Q: I'm starting from a 90-residue minibinder against a DUF432 domain-containing protein from Nitrososphaerota.

Target: MTEETIENTFSNYGLYDIGESLELNLPGTEIRIRKISENVFSYSRKNFDDDLIEKIIPINSSKLQIELCPIRPLNYPARRTAYMYLDVETPIFLSENSAATVFLRCPIEIGVFFIHDNHKDSLDCFTCDPINSRFCLYGSPESGSLCKYAKSEIVESYDDSIPFVNGVLKVNLKNDLSKGLSISRIVFPISDNSIYYQDSHAILDSLNAVLKKKLTLEIIDVVSEKIQTSFTLSPTYEKIETVKHMDMGVE

Starting binder: MSKYYKKFIKALDEFVKFLKKNGIGVIVFSPEPATEEEKKKFRKQGLRSVEDTIEEKKEEFDNDPEWLRQFKSYYKEFQKALKEFYKKNR

A model of the two together, with the target as the first chain:
Amino acid sequence: MTEETIENTFSNYGLYDIGESLELNLPGTEIRIRKISENVFSYSRKNFDDDLIEKIIPINSSKLQIELCPIRPLNYPARRTAYMYLDVETPIFLSENSAATVFLRCPIEIGVFFIHDNHKDSLDCFTCDPINSRFCLYGSPESGSLCKYAKSEIVESYDDSIPFVNGVLKVNLKNDLSKGLSISRIVFPISDNSIYYQDSHAILDSLNAVLKKKLTLEIIDVVSEKIQTSFTLSPTYEKIETVKHMDMGVE
Amino acid sequence: MSKYYKKFIKALDEFVKFLKKNGIGVIVFSPEPATEEEKKKFRKQGLRSVEDTIEEKKEEFDNDPEWLRQFKSYYKEFQKALKEFYKKNR
Repeated sequence: MTEETIENTFSNYGLYDIGESLELNLPGTEIRIRKISENVFSYSRKNFDDDLIEKIIPINSSKLQIELCPIRPLNYPARRTAYMYLDVETPIFLSENSAATVFLRCPIEIGVFFIHDNHKDSLDCFTCDPINSRFCLYGSPESGSLCKYAKSEIVESYDDSIPFVNGVLKVNLKNDLSKGLSISRIVFPISDNSIYYQDSHAILDSLNAVLKKKLTLEIIDVVSEKIQTSFTLSPTYEKIETVKHMDMGVE
Repeated sequence: MSKYYKKFIKALDEFVKFLKKNGIGVIVFSPEPATEEEKKKFRKQGLRSVEDTIEEKKEEFDNDPEWLRQFKSYYKEFQKALKEFYKKNR
């Protein structure tokens, strides 16, 4: 009923009820779901020039329900990169004992969930961002943590996410030091942040970042803070590596 | 999990282990080389690209060519494994 124009036909995040077929169009990505028999659906996804992904979905009813949503970018690789390093493209100056609030873009992944009986199973996980495969080591020289690395632009509001590519989070900055400093990076444990969506836009929980002195060091202490929003909360997905190697004998 | 994912994880783990063993704890890496503008930004932040890491270690590499070959080998395997994994499983 809404008339998205010929020039922009990308889908939205959300819940989809499928009786016969569904096509979803995202940046560089096409998803097709079709009923192939009374209790079986096929799912396919094509990203850019990559190989086609195909799955068969047997169900106990005549209808399939899925959720297309943003999820935390923790799944490629799973359990290696619990931290996000946001490289803020414009340094933020904070004078001594001052505070500021900024909005930053943050990478996300796309999740597709099969929904049945109030249960959600991960069907697929991917990204629409062809360049989100950077990493860094960051922290002390002898104990740096592996982070996902992304360039981040300061934007004006939650509305400024790039659909299907990133989300926006608010950072509440406070400089408790007795001197002015510029901030050009935010590093935080993204596993603590929930993601929410509305239409094709994503937002994440806020960060509280305090510049302060700890012992003899000047640090940025970053903590996640749950937000209240009318946006829909995405399911939590952590890729569970179903491990059969403990059953496979010696290796 | 697919053999491509397992290869990617192994290559990433080995490269990270090599970097840490050699005192390289602040580095940005990806399958694609950093641009000159990115390299400058990284330096201002106290980070280093792979290319800058190689350049800054040049004298050590000249005195230990096997070190350079190992670095490049681990990095190349990471690049290859990640690109292949994305092509097959993106």

How does it sit?

A: The binder's strand pairs with a target strand, Ile27 and Phe29 making backbone hydrogen bonds to the target's Leu137 and Phe135. Helix 1 lies against target Pro77, Arg80 and Leu146, helix 2 reaches target Asp87 and Tyr149, and helix 4 meets target Tyr76 and Asp51. All structures and binding effects here are computed, not measured.

Q: Is predicted binding gained or reduced with p.Tyr5Leu and p.Leu12Phe?

A: Neither; it's about the same. In helix 1, Leu5 touches target Tyr76, giving up tyrosine's contact with target Pro77 and hydrogen bond to the Ala78 backbone. The larger Phe12 adds target Arg80 and Phe135 to its neighbours. Losses and gains may offset each other. The starting design remains the parent, the best so far, on which the next mutant is built.

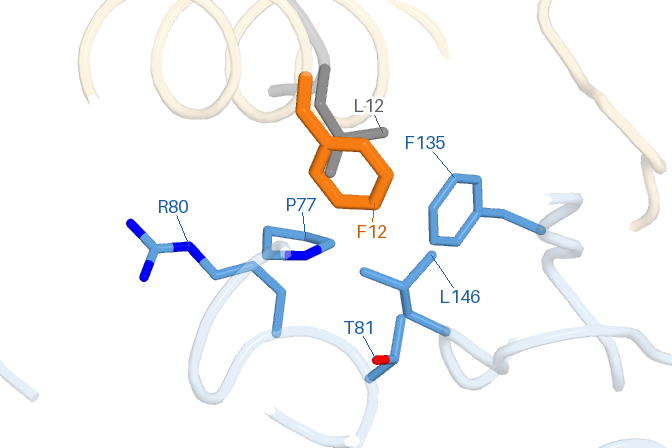
The p.Leu12Phe replacement, old side chain gray and new orange, with target Pro77, Arg80, Phe135 and Leu146 in blue. Only one of the repeated predictions is pictured each time, with dashes for its possible hydrogen bonds; the description keeps to bonds found in a majority of the models.

Q: Is this binder improved by p.Lys87Gly?

A: It appears not; the prediction hardly moves, and the parent stays. Lys87, in helix 4, has a backbone hydrogen bond to target Asp51, whereas glycine only grazes target Asp49. That bond seems dispensable.

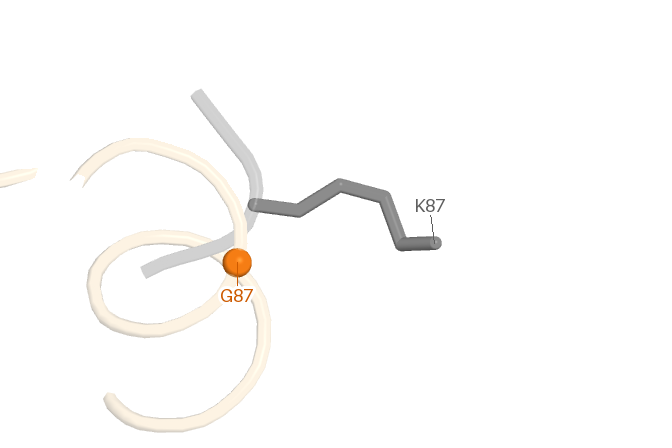
The p.Lys87Gly replacement, with the old binder overlaid on the new pose and no target residue near enough to draw.

Q: Is p.Phe29Ile with p.Gln45Tyr expected to enhance or reduce affinity?

A: Expected to reduce it greatly, so neither is kept. Ile29 preserves the strand pairing with target Phe135 but loses the ring's contacts with target Cys136 and Leu146. In helix 2, Tyr45 rests against target Ser184, without glutamine's hydrogen bonds to that residue's backbone and to target Asp87. Poorer packing, lost polar bonds or both could be responsible.

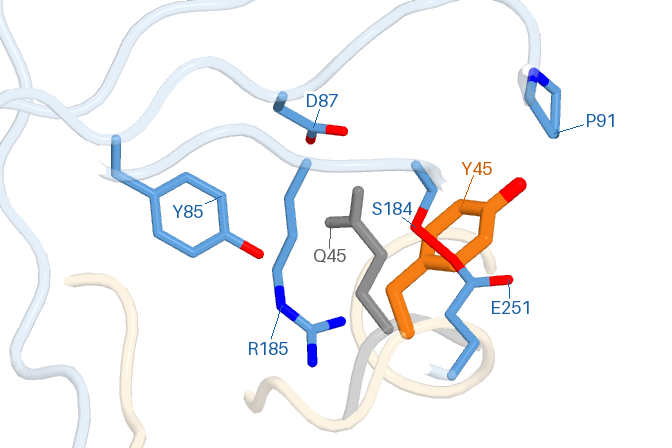
The p.Gln45Tyr replacement beside target Tyr85, Asp87, Ser184 and Arg185.

Q: Is the p.Lys41Arg mutant predicted to strengthen or weaken binding?

A: Predicted to strengthen it, and it becomes the parent. Arginine keeps this helix 2 position's salt bridge to target Asp87 and hydrogen bond to the Val88 backbone, while also lying against target Asp87, Glu89 and Lys151. Its broad guanidinium group may fit this surface better, although binder Glu38 loses its salt bridge to target Lys151.

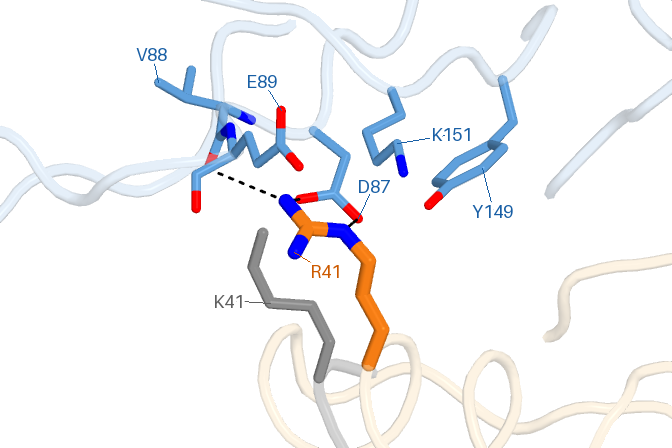
The p.Lys41Arg replacement beside target Asp87, Val88, Glu89 and Lys151.

Q: Tell me whether p.Leu12Val with p.Gln45Asp affects binding.

A: It seems to: predicted binding weakens, and the parent stays. The smaller Val12 touches target Pro77 instead of Leu146. Asp45 still hydrogen-bonds to target Tyr85 and Ser184, but puts a negative charge beside target Asp87, where glutamine offers a hydrogen bond. Repulsion is plausible, though its effect can't be separated from that of Val12.

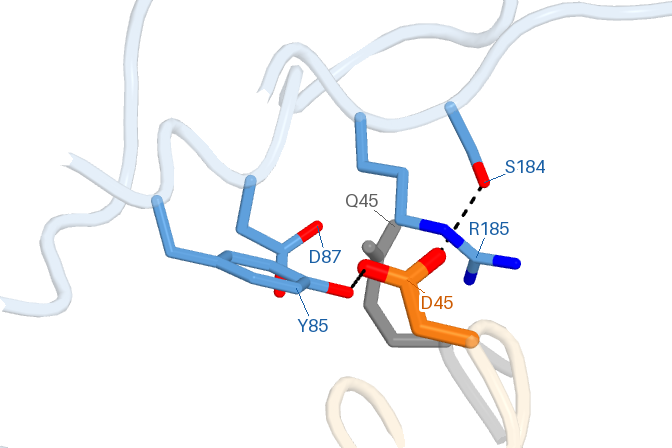
The p.Gln45Asp replacement beside target Tyr85, Asp87, Ser184 and Arg185.

Q: Rate p.Ile27Phe with p.Arg90Met as positive, negative or null for predicted affinity.

A: Strongly negative, most likely, so both are dropped. Phe27 keeps the backbone bond to target Leu137 but loses isoleucine's packing there; a beta-branched side chain may suit this strand position better. At the binder's tail, Arg90 has no stable contact in this parent, and Met90 only brushes target Tyr76. These modest changes don't fully explain so large a decline.

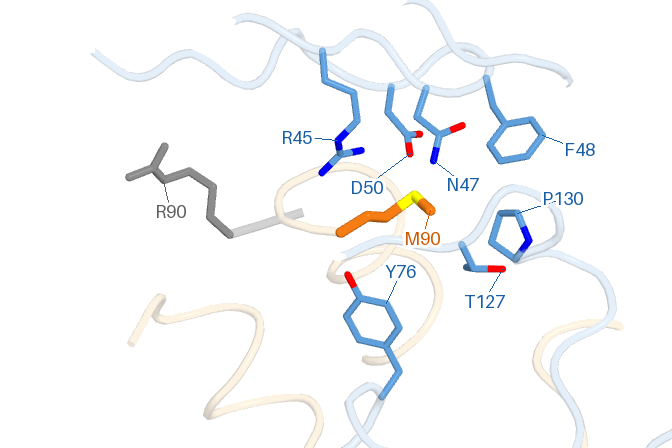
The p.Arg90Met replacement, with the old binder overlaid on the new pose, near target Arg45, Phe48, Asp50 and Tyr76.

Q: Is modelled binding gained or reduced with p.Leu47Pro?

A: Reduced, so leucine stays. In this loop, proline retains leucine's contacts with target Tyr85 and Tyr149 and adds Cys136. Nearby, however, binder Arg41 loses packing against target Asp87 and Glu89, and binder Gln45 loses its hydrogen bond to target Tyr85. Proline's rigid backbone may unsettle the adjoining helix.

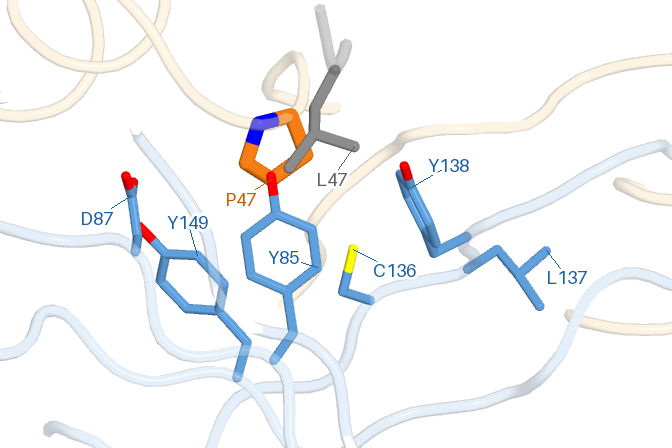
The p.Leu47Pro replacement beside target Tyr85, Cys136 and Tyr149.

Q: Is the binder improved by p.Ile9Met with p.Val26Asn?

A: It appears so in the prediction, and both enter the parent. In helix 1, Met9 contacts target Pro77 where isoleucine meets Arg80. On the strand, Val26 scarcely reaches the target, while Asn26 pairs its backbone with target Leu137 and Gly139 and offers its side-chain amide to the Gly139 backbone. Longer strand pairing could help, but this mutant alone can't assign the credit.

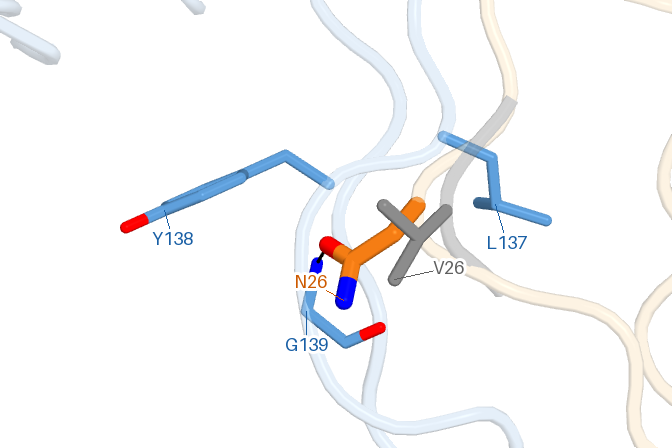
The p.Val26Asn replacement beside target Leu137, Tyr138 and Gly139.

Q: Is p.Met9Ile expected to be affinity-enhancing or affinity-reducing?

A: Expected to be neither, so Met9 stays. Isoleucine touches target Pro77, as methionine does, and also Arg80. Since restoring it costs nothing evident, the preceding gain probably comes from Asn26.

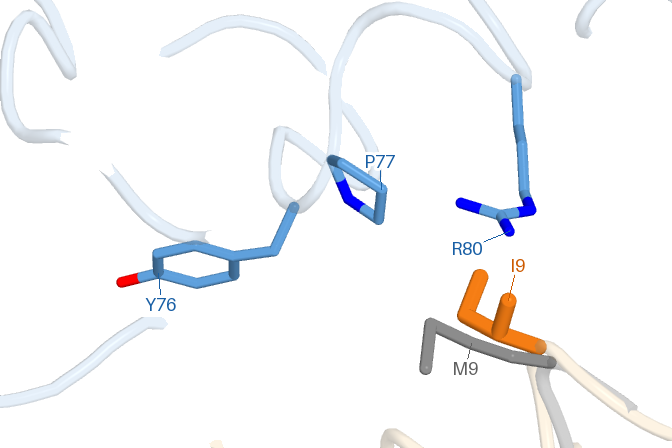
The p.Met9Ile replacement beside target Tyr76, Pro77 and Arg80.

Q: Is the mutant with p.Tyr5Glu and p.Lys87Gly predicted to strengthen or weaken binding?

A: Neither; predicted binding stays about the same, and the parent is retained. Glu5 keeps tyrosine's contact with target Tyr76 but not Pro77. Gly87 holds the backbone bond to target Asp51 while losing lysine's hydrogen bond to the target's Asp49 backbone. Neither original side chain looks essential.

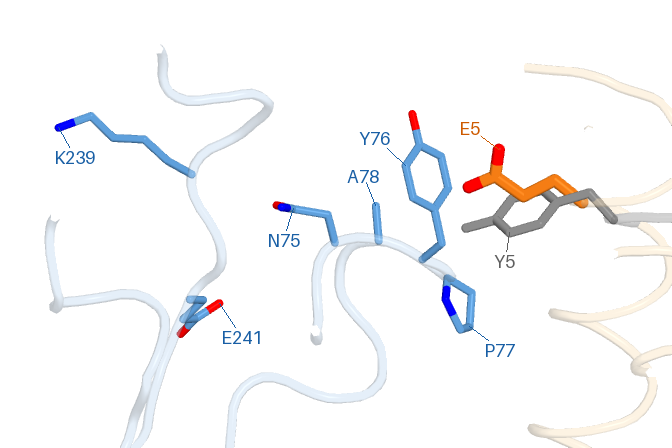
The p.Tyr5Glu replacement near target Tyr76, Pro77 and Ala78.

Q: Tell me whether p.Met1Val with p.Asn26Phe affects predicted binding.

A: It doesn't appear to, and neither is carried forward. The binder's first residue trades target Glu241 for Tyr76. Phe26 lacks asparagine's side-chain hydrogen bond, but leans on target Tyr138 and keeps the backbone pairing with target Leu137 and Gly139. That pairing may matter more than the amide.

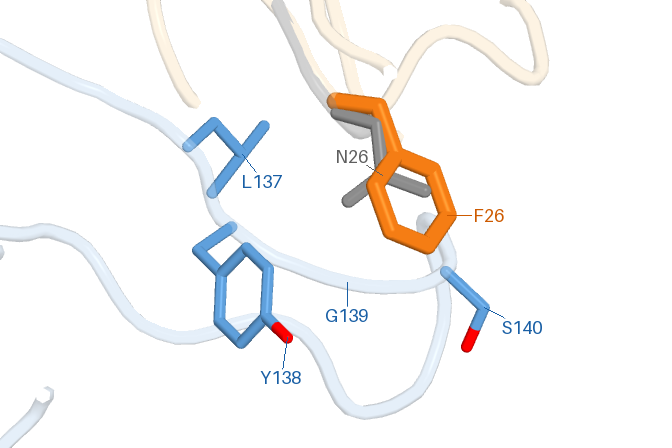
The p.Asn26Phe replacement beside target Leu137, Tyr138 and Gly139.

Q: Rate p.Met9Ile with p.Arg41Glu as positive, negative or null for computed affinity.

A: Null, most likely, so the parent stands. Ile9 meets target Arg80 instead of Pro77. Glu41 still touches target Asp87, but the salt bridge becomes a pairing of like charges. Arginine has its own like-charged neighbour in this parent, target Lys151, so one repulsion may replace another. The result cautions against treating that salt bridge as essential.

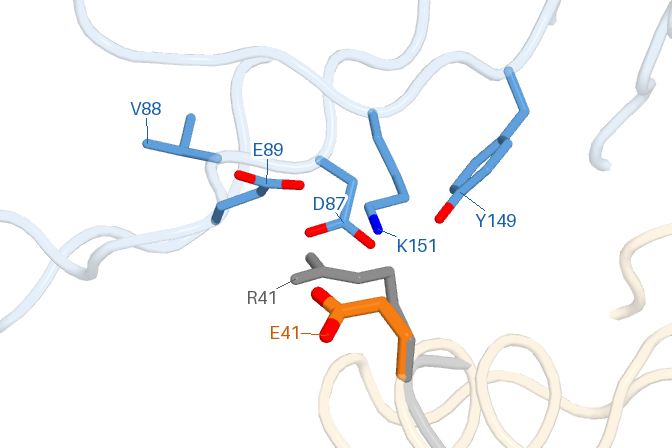
The p.Arg41Glu replacement near target Asp87, Glu89 and Lys151.

Q: Is predicted binding gained or reduced with p.Tyr5Glu and p.Pro31Asp?

A: Gained, making this the parent. Glu5 exchanges tyrosine's packing against target Tyr76 and Pro77 for a hydrogen bond to the target's Ala78 backbone. In the loop after the strand, Pro31 skims target Ser133, and Asp31 is similarly marginal at target Asn132. Glu5 brings no gain when paired with Gly87, which hints at Asp31 or the combination, but the contacts offer no clear explanation.

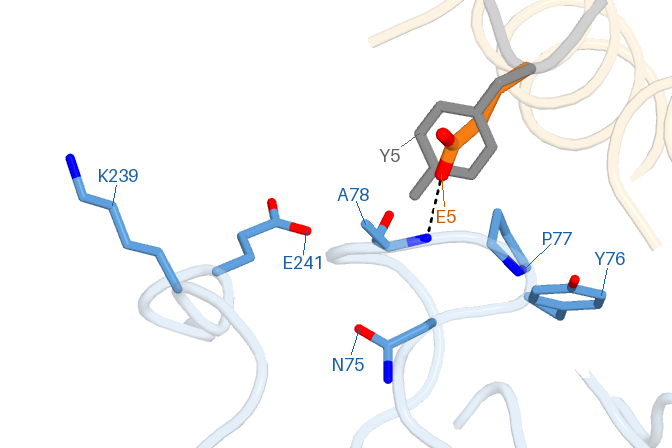
The p.Tyr5Glu replacement near target Asn75, Tyr76, Pro77 and Ala78.

Q: Is this binder improved by p.Phe29Tyr with p.Phe42Leu?

A: It appears not; predicted binding worsens, and the parent stays. Tyr29 keeps the backbone bond and packing with target Phe135, and Leu42, in helix 2, still meets target Tyr149, so the contacts don't explain the decline. A hydroxyl in nonpolar surroundings or the loss of an aromatic partner for target Tyr149 might contribute.

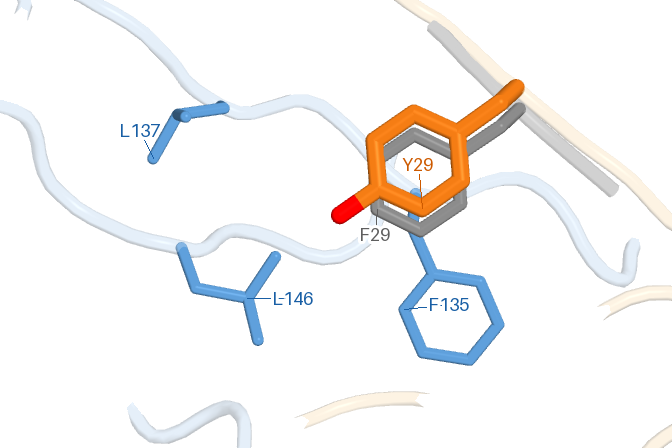
The p.Phe29Tyr replacement beside target Phe135, Leu137 and Leu146.

Q: Which design is best overall?

A: The one carrying p.Tyr5Glu, p.Ile9Met, p.Val26Asn, p.Pro31Asp and p.Lys41Arg. It is predicted to bind far better than the start, with a confidently modelled interface.

Its sequence: MSKYEKKFMKALDEFVKFLKKNGIGNIVFSDEPATEEEKKRFRKQGLRSVEDTIEEKKEEFDNDPEWLRQFKSYYKEFQKALKEFYKKNR

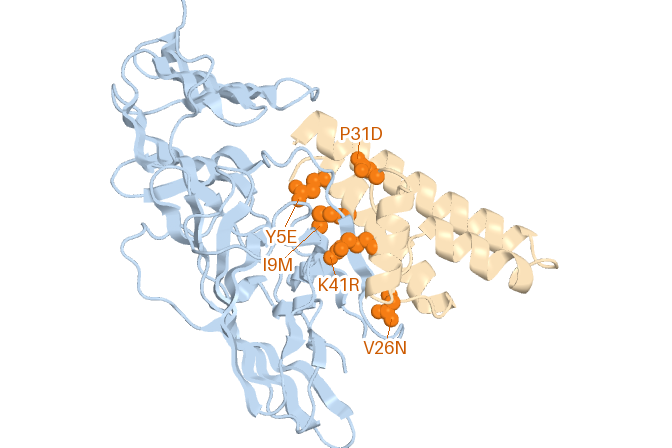
The whole final complex, target pale blue and binder pale orange, with side chains that differ from the start as orange spheres.

Q: What does this target want from a binder?

A: The predictions favor a strand paired along target Phe135 and Leu137 and extended to Gly139, which either asparagine or phenylalanine at binder position 26 achieves. Around it, they favor nonpolar binder side chains: Ile27 on the strand, Phe29 against target Phe135, Leu12 against target Leu146 and Phe42 against target Tyr149. Beside target Asp87, they favor the neutral, hydrogen-bonding amide of binder Gln45. Support for these residues comes from paired replacements, so their individual importance is uncertain.

At binder position 41, arginine is favored over lysine, though glutamate is tolerated in a later parent. Binder positions 1, 5, 9 and 87 look permissive, and Glu5 with Asp31 is favored as a pair. The predictions argue against proline at binder position 47, and against the pairs Ile29 with Tyr45, Val12 with Asp45, Phe27 with Met90, and Tyr29 with Leu42.